The target is a plasmid stabilization protein from Candidatus Roizmanbacteria.

Target sequence: MNYKLFYHPRSLKFLSKIERKTFLDLVEKIDNLIIIPWKIKQEIKKLPTAKNSYRLRVGKIRVVFEINHQNKIIYILDIDYRGNIY

Starting nanobody, numbered sequentially along the chain: QVQLQESGGGLVQPGGSLRLSCAASGLTDSILNMGWFRQAPGKEREFVAMIRAEDGSTDYADSVKGRFTISRDNGKNTVYLQMDSLKPEDTAVYYCAAFWYEYVPLGFVTIYKSWGQGTQVTVSS

The predicted pose of the binder on its target:
Amino acid sequence: MNYKLFYHPRSLKFLSKIERKTFLDLVEKIDNLIIIPWKIKQEIKKLPTAKNSYRLRVGKIRVVFEINHQNKIIYILDIDYRGNIY
Amino acid sequence: QVQLQESGGGLVQPGGSLRLSCAASGLTDSILNMGWFRQAPGKEREFVAMIRAEDGSTDYADSVKGRFTISRDNGKNTVYLQMDSLKPEDTAVYYCAAFWYEYVPLGFVTIYKSWGQGTQVTVSS
Repeated sequence: MNYKLFYHPRSLKFLSKIERKTFLDLVEKIDNLIIIPWKIKQEIKKLPTAKNSYRLRVGKIRVVFEINHQNKIIYILDIDYRGNIY
Repeated sequence: QVQLQESGGGLVQPGGSLRLSCAASGLTDSILNMGWFRQAPGKEREFVAMIRAEDGSTDYADSVKGRFTISRDNGKNTVYLQMDSLKPEDTAVYYCAAFWYEYVPLGFVTIYKSWGQGTQVTVSS
């Protein structure tokens, strides 16, 4: 059963600012989140901020996402460099 | 639902030229963001060039700037990669790629991507 990936506008804004190579590499790695269980578990941490909230590490970039298992949707809520604030 | 078909690969001597083509077919009424990636044996896939749907602007990897030119047929989802002054290090399988956005409820966006099957380019003396 395939999950869908929905990107929040602020995540899309981050994606619009980065180099094209980095953009496509990052989006490809985010696509892999729909394949559960994740092969890259060590790059993913559960966050205390909300139920089913997680952080994916991609080099210096961090991706905050939430999973709605009932609707089979992964929400890509925020993307930022490590230590940066939008 | 978008299929990409590459053509134009082949064997060429250093300093030579090739022109790759990529045509998109399927359910697409929109102009797509399209580009080219390549993968040499034993290496990761790397970006080569891209042309944006919004304004037709182009981006190139540093290694190909000034030698490669991406272009699009006017109003169509057919793109070309003109490769001039080819070097042995340009040898790779070249993949066409396309991506586009679709709005979903609450202002969120879905990103769709499609990849071609690849066409071999070999630059050998």

Every structure and binding effect here is computed rather than measured.

The first mutant changes the nanobody's Asp59 to Gln in CDR2 and Ile111 to Tyr in CDR3. Computed binding goes down sharply, leaving no reliable placement on the target. Asp59 only grazed target Arg20, while Ile111 nestled against target Tyr7 and Val27. Tyrosine may be too bulky there, but either mutation could be responsible.

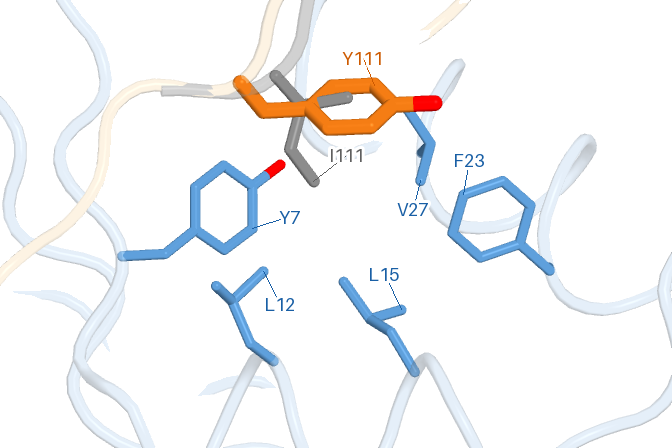
Ile111 to Tyr near target Tyr7 and Val27, with the old side chain gray, the new one orange and target residues blue. Each close-up shows one of several predicted models, with close polar atoms joined by dashes; a bond that most other predictions lack is treated as absent in the text.

Phe108 to Ser, in CDR3, is predicted to weaken binding severely. The ring lay against the target's Phe6, Tyr7, His8, Tyr75 and Leu77, a largely aromatic patch built mostly from strands. Without it, the nanobody finds no convincing pose, suggesting that this patch needs more cover than a small polar side chain offers.

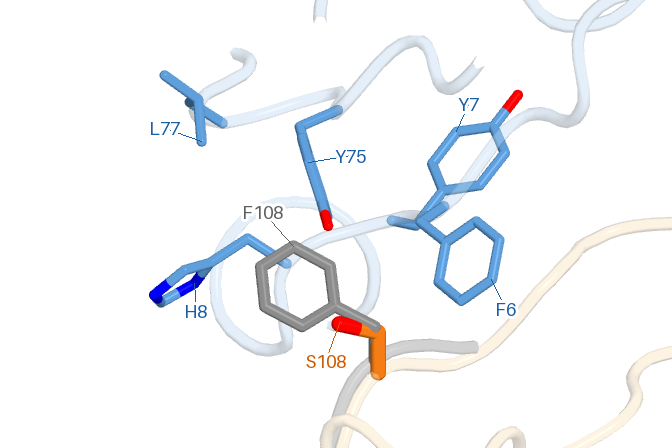
Phe108 to Ser beside target Phe6, Tyr7, His8, Tyr75 and Leu77.

With Tyr101 to Pro and Val104 to Asn, both in CDR3, the modelled interface deteriorates. Proline keeps the contact with target Leu12, but polar asparagine only skims target Phe6, where valine sat snugly. The nanobody's Phe108 and Ile111 also lose target Leu77 and Val27, respectively, so the loop may have shifted.

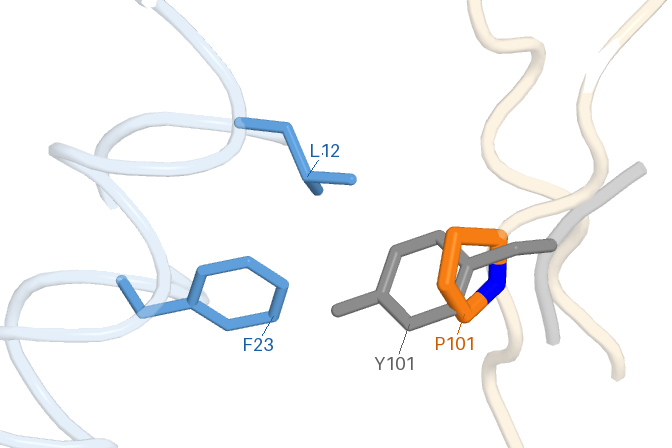
Tyr101 to Pro near target Leu12 and Phe23.

Pairing Phe99 to Asp with Phe108 to Leu scores far below the starting design, and the pose becomes uncertain. Phe99, in CDR3, rested on the target's helical Phe23 and Leu24, unwelcoming neighbors for a charge. Leucine at 108 stays hydrophobic but gives up the broad ring, so both mutations are suspects.

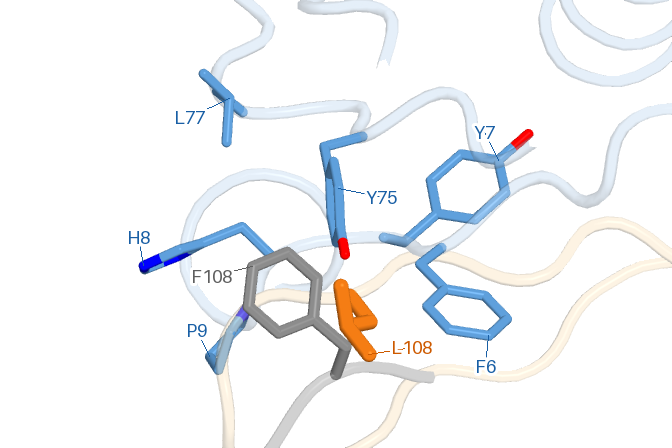
Phe108 to Leu, laid onto the earlier design's pose, near target Phe6, Tyr7, His8 and Tyr75.

Next come Phe99 to Tyr, Val104 to Asp and Lys113 to Arg, all in CDR3. Computed binding drops steeply, with no dependable complex. Aspartate puts a charge where valine met target Phe6, and arginine replaces a lysine that touched target Val27 and formed a salt bridge with target Asp31. This mutant cannot separate their effects from the tyrosine's.

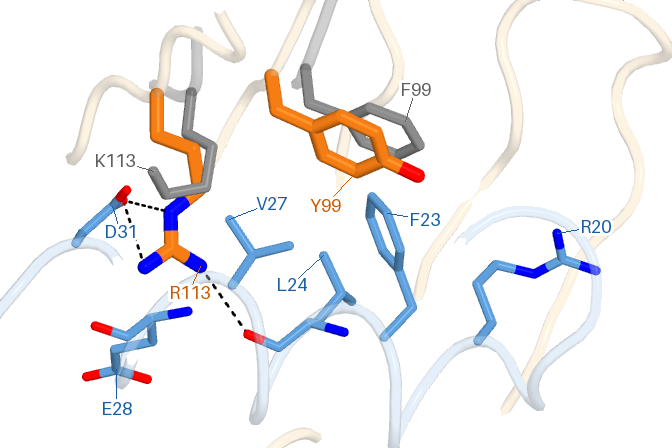
Lys113 to Arg and Phe99 to Tyr, with target Arg20, Phe23, Leu24, Val27 and Asp31.

Phe99 to Val leaves computed binding about level, and the starting design stays the current lead. Valine makes no lasting contact with the target, giving up Phe23 and Leu24, while the nanobody's Ile111 picks up target Leu12. Evidently the ring at 99 is dispensable, at least when a nonpolar residue replaces it.

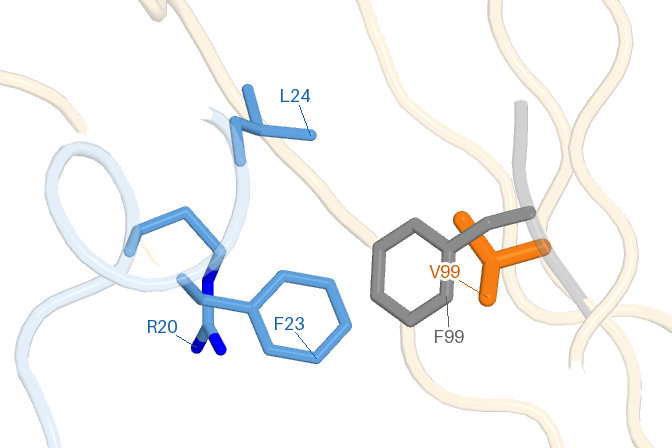
Phe99 to Val near target Arg20, Phe23 and Leu24.

After Tyr101 to Lys and Gly107 to Arg in CDR3, the modelled interface deteriorates badly and no trustworthy pose remains. Tyr101 leaned on target Leu12, and Gly107 just brushed target Pro9. Long, positively charged side chains may be a poor match for these nonpolar neighbors.

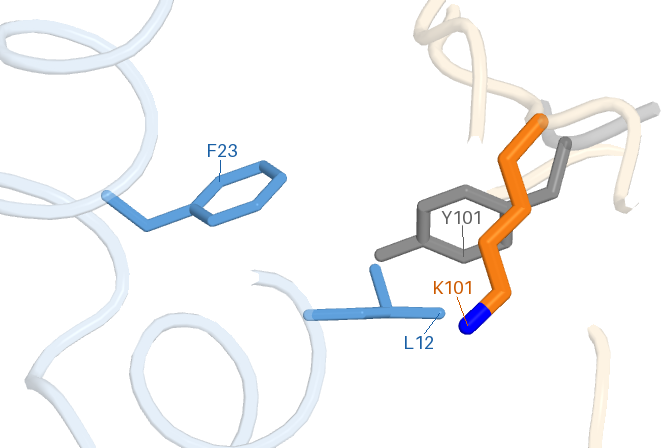
Tyr101 to Lys, laid onto the earlier design's pose, near target Leu12 and Phe23.

Combining Asp59 to Tyr, Phe99 to Ser and Val109 to Tyr is predicted to weaken binding greatly, with the placement again in doubt. Val109, in CDR3, touched target Leu12 and made a backbone-to-backbone hydrogen bond with target Tyr7. A larger side chain could disturb that pairing, though the other two mutations may share the blame.

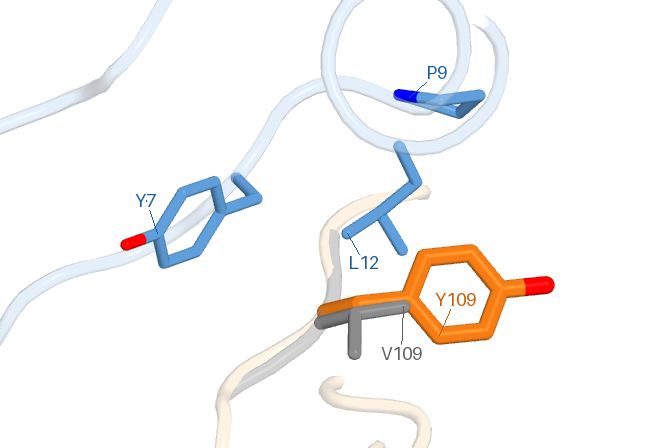
Val109 to Tyr beside target Tyr7, Pro9 and Leu12.

With Phe99 to Tyr alone, computed binding goes up, and this mutant becomes the current lead. The ring still covers target Phe23 and Leu24, and the residue now hydrogen-bonds to target Arg20, a plausible source of the gain. The earlier collapse involving this tyrosine therefore probably came from the accompanying mutations at 104 and 113.

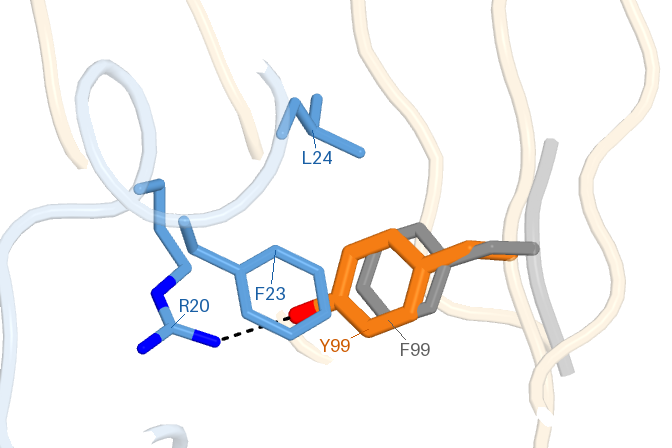
Phe99 to Tyr with target Arg20, Phe23 and Leu24.

Adding Asp59 to Glu and Val104 to Leu scores above the current lead, so both carry forward. Aspartate lay against target Arg20; the longer glutamate also hydrogen-bonds to its backbone and reaches target Glu19, despite their like charges. Leucine keeps the contact with target Phe6, while the nanobody's Val109 and Ile111 gain packing against target Tyr7 and Phe23, respectively. Neither mutation can claim the credit alone.

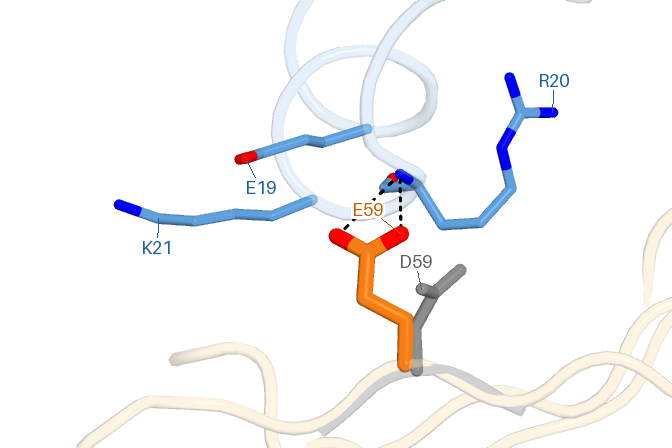
Asp59 to Glu near target Glu19, Arg20 and Lys21.

Tyr99 to Asn with Thr110 to Glu sends computed binding far down, and the complex loses its definition. Asparagine removes the ring that met target Arg20, Phe23 and Leu24. Glutamate brings a charge to a CDR3 position that lightly touched target Leu5 and Phe6. Added polarity beside hydrophobic surface could be the problem at either site.

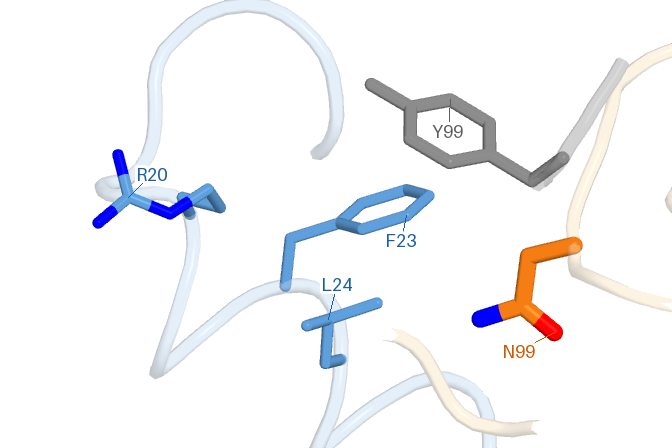
Tyr99 to Asn near target Arg20, Phe23 and Leu24.

The next mutant makes Glu54 to Ser and Glu59 to Asp in CDR2, plus Trp100 to Tyr in CDR3. The modelled interface improves, making this the current lead. Ser54 hydrogen-bonds to the backbone of target Ser16, where glutamate had no stable contact. The restored Asp59 forms a salt bridge with target Arg20, though it remains near target Glu19. Neither residue at 100 holds on to the target.

Elsewhere, the nanobody's Leu32 in CDR1 settles against target Leu12, Ser16 and Phe23, and its Arg52 moves away from the like charge of target Arg20. This rearrangement may help, but the three mutations share the result.

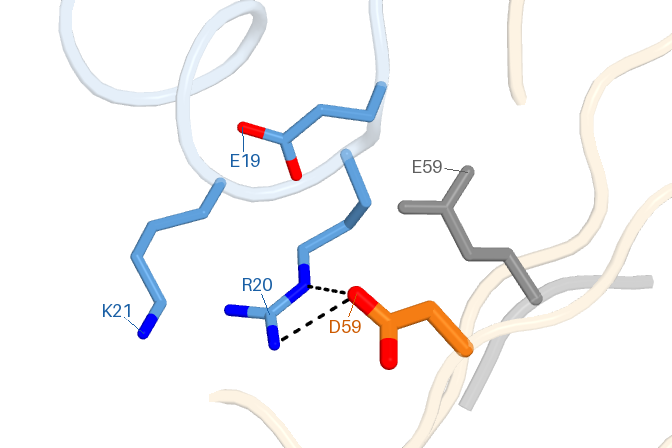
Glu59 to Asp near target Glu19, Arg20 and Lys21.

Together, Arg52 to Asp, Tyr101 to Val and Gly107 to Leu score far below the current lead. In CDR2, Asp52 gains a salt bridge with target Arg20 but gives up arginine's hydrogen bonds to the backbone of target Lys17 and Ile18. Val101 hardly reaches target Leu12, and Leu107, like glycine, only skims target Tyr7 and Pro9. The new charge pair apparently cannot offset what is lost.

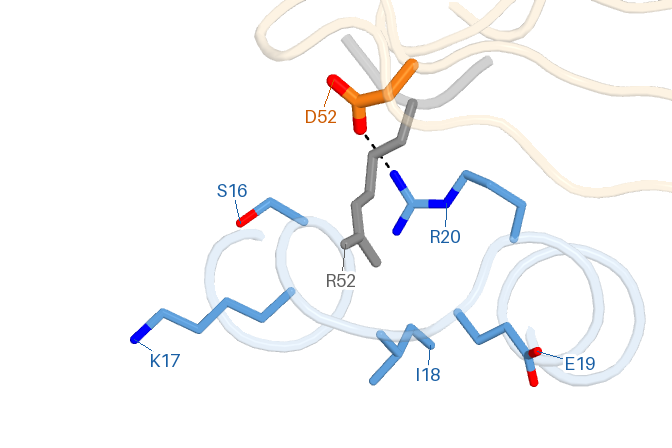
Arg52 to Asp beside target Lys17, Ile18 and Arg20.

Leu32 to Ile makes little difference to computed binding, and the current lead keeps its leucine. Both side chains contact target Leu12, Ser16 and Phe23, so this spot seems to accept either hydrophobic shape.

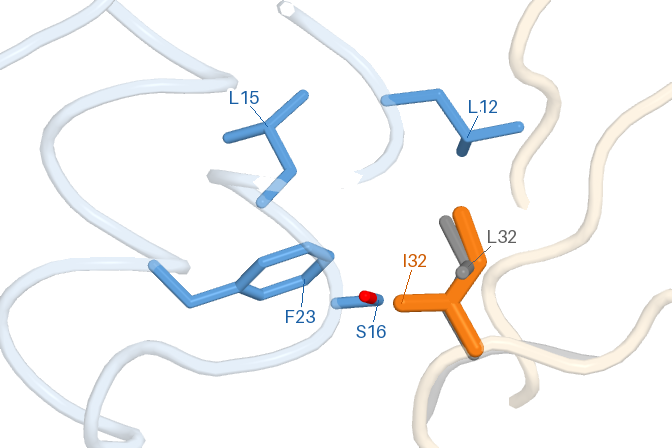
Leu32 to Ile with target Leu12, Ser16 and Phe23.

Under Asn33 to Tyr, Tyr99 to Glu and Ile111 to Phe, the modelled interface deteriorates drastically and yields no credible pose. Asn33, in CDR1, touched target Phe23, and Ile111 touched target Tyr7, so rings may crowd both spots. Meanwhile, glutamate places a charge where Tyr99 covered target Phe23, Leu24 and Val27.

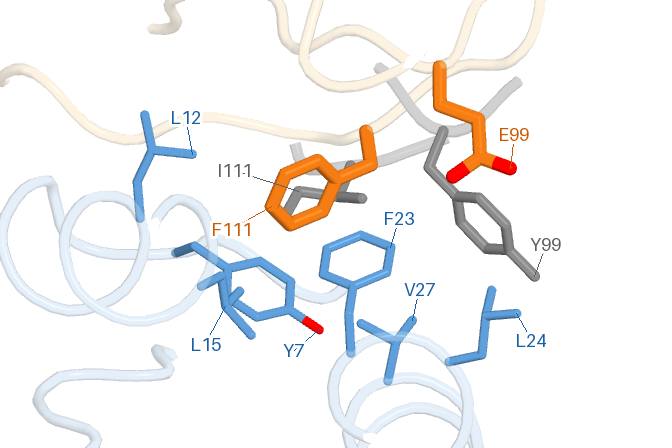
Ile111 to Phe and Tyr99 to Glu near target Tyr7, Phe23, Leu24 and Val27.

Leu104 to Phe with Phe108 to Tyr is predicted to weaken binding. Phe104 still meets target Phe6, but Tyr108 loses target Leu77 while keeping the rest of its patch, and the nanobody's Thr110 slips off target Phe6. The extra bulk or the hydroxyl may unsettle a close fit.

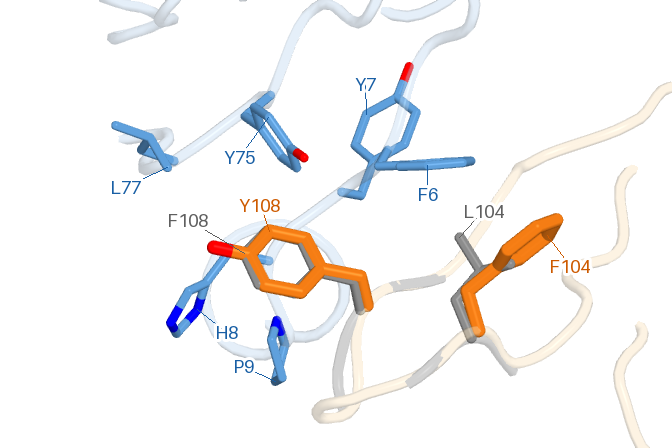
Phe108 to Tyr and Leu104 to Phe near target Phe6, Tyr7, His8, Tyr75 and Leu77.

The best design overall carries Glu54 to Ser, Phe99 to Tyr, Trp100 to Tyr and Val104 to Leu. Its computed binding is far above that of the starting nanobody, and its interface is predicted with confidence.

Final sequence: QVQLQESGGGLVQPGGSLRLSCAASGLTDSILNMGWFRQAPGKEREFVAMIRASDGSTDYADSVKGRFTISRDNGKNTVYLQMDSLKPEDTAVYYCAAYYYEYLPLGFVTIYKSWGQGTQVTVSS

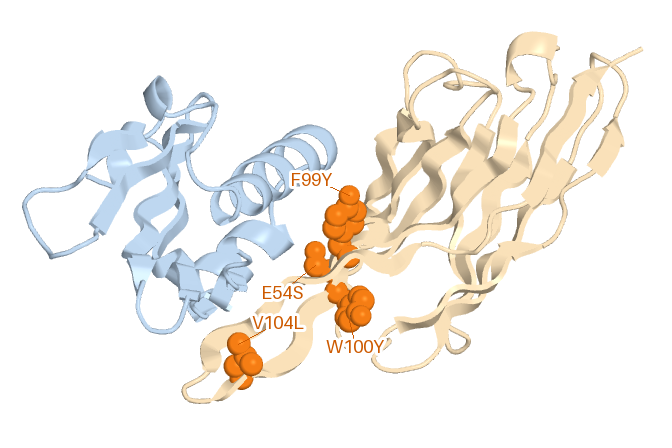
The whole final complex, with the target pale blue, the nanobody pale orange and side chains that differ from the start as orange spheres.

The predictions favor a binder that covers two hydrophobic areas of this target. On the strands, they favor Phe108 against the patch around target Phe6 and Tyr75, aliphatic residues at 104 and 111, and Val109 pairing its backbone with target Tyr7. On the helices, they favor Leu or Ile at 32 and Tyr101 against target Leu12, with Tyr99 and the framework's Phe37 and Phe47 around target Leu24. Tyr99 retains its packing in the final design, though not its hydrogen bond to target Arg20.

Along the polar edge, the favored design uses Arg52 and Ser54 to hydrogen-bond to the backbone from target Ser16 to Ile18, and Asp59 to pair with target Arg20. The clearest thing to avoid is a small polar residue at 108. Charged or small polar residues at 99, 101 and 104, and rings at 109 and 111, also fare poorly in the predictions, although that evidence comes only from combined mutations.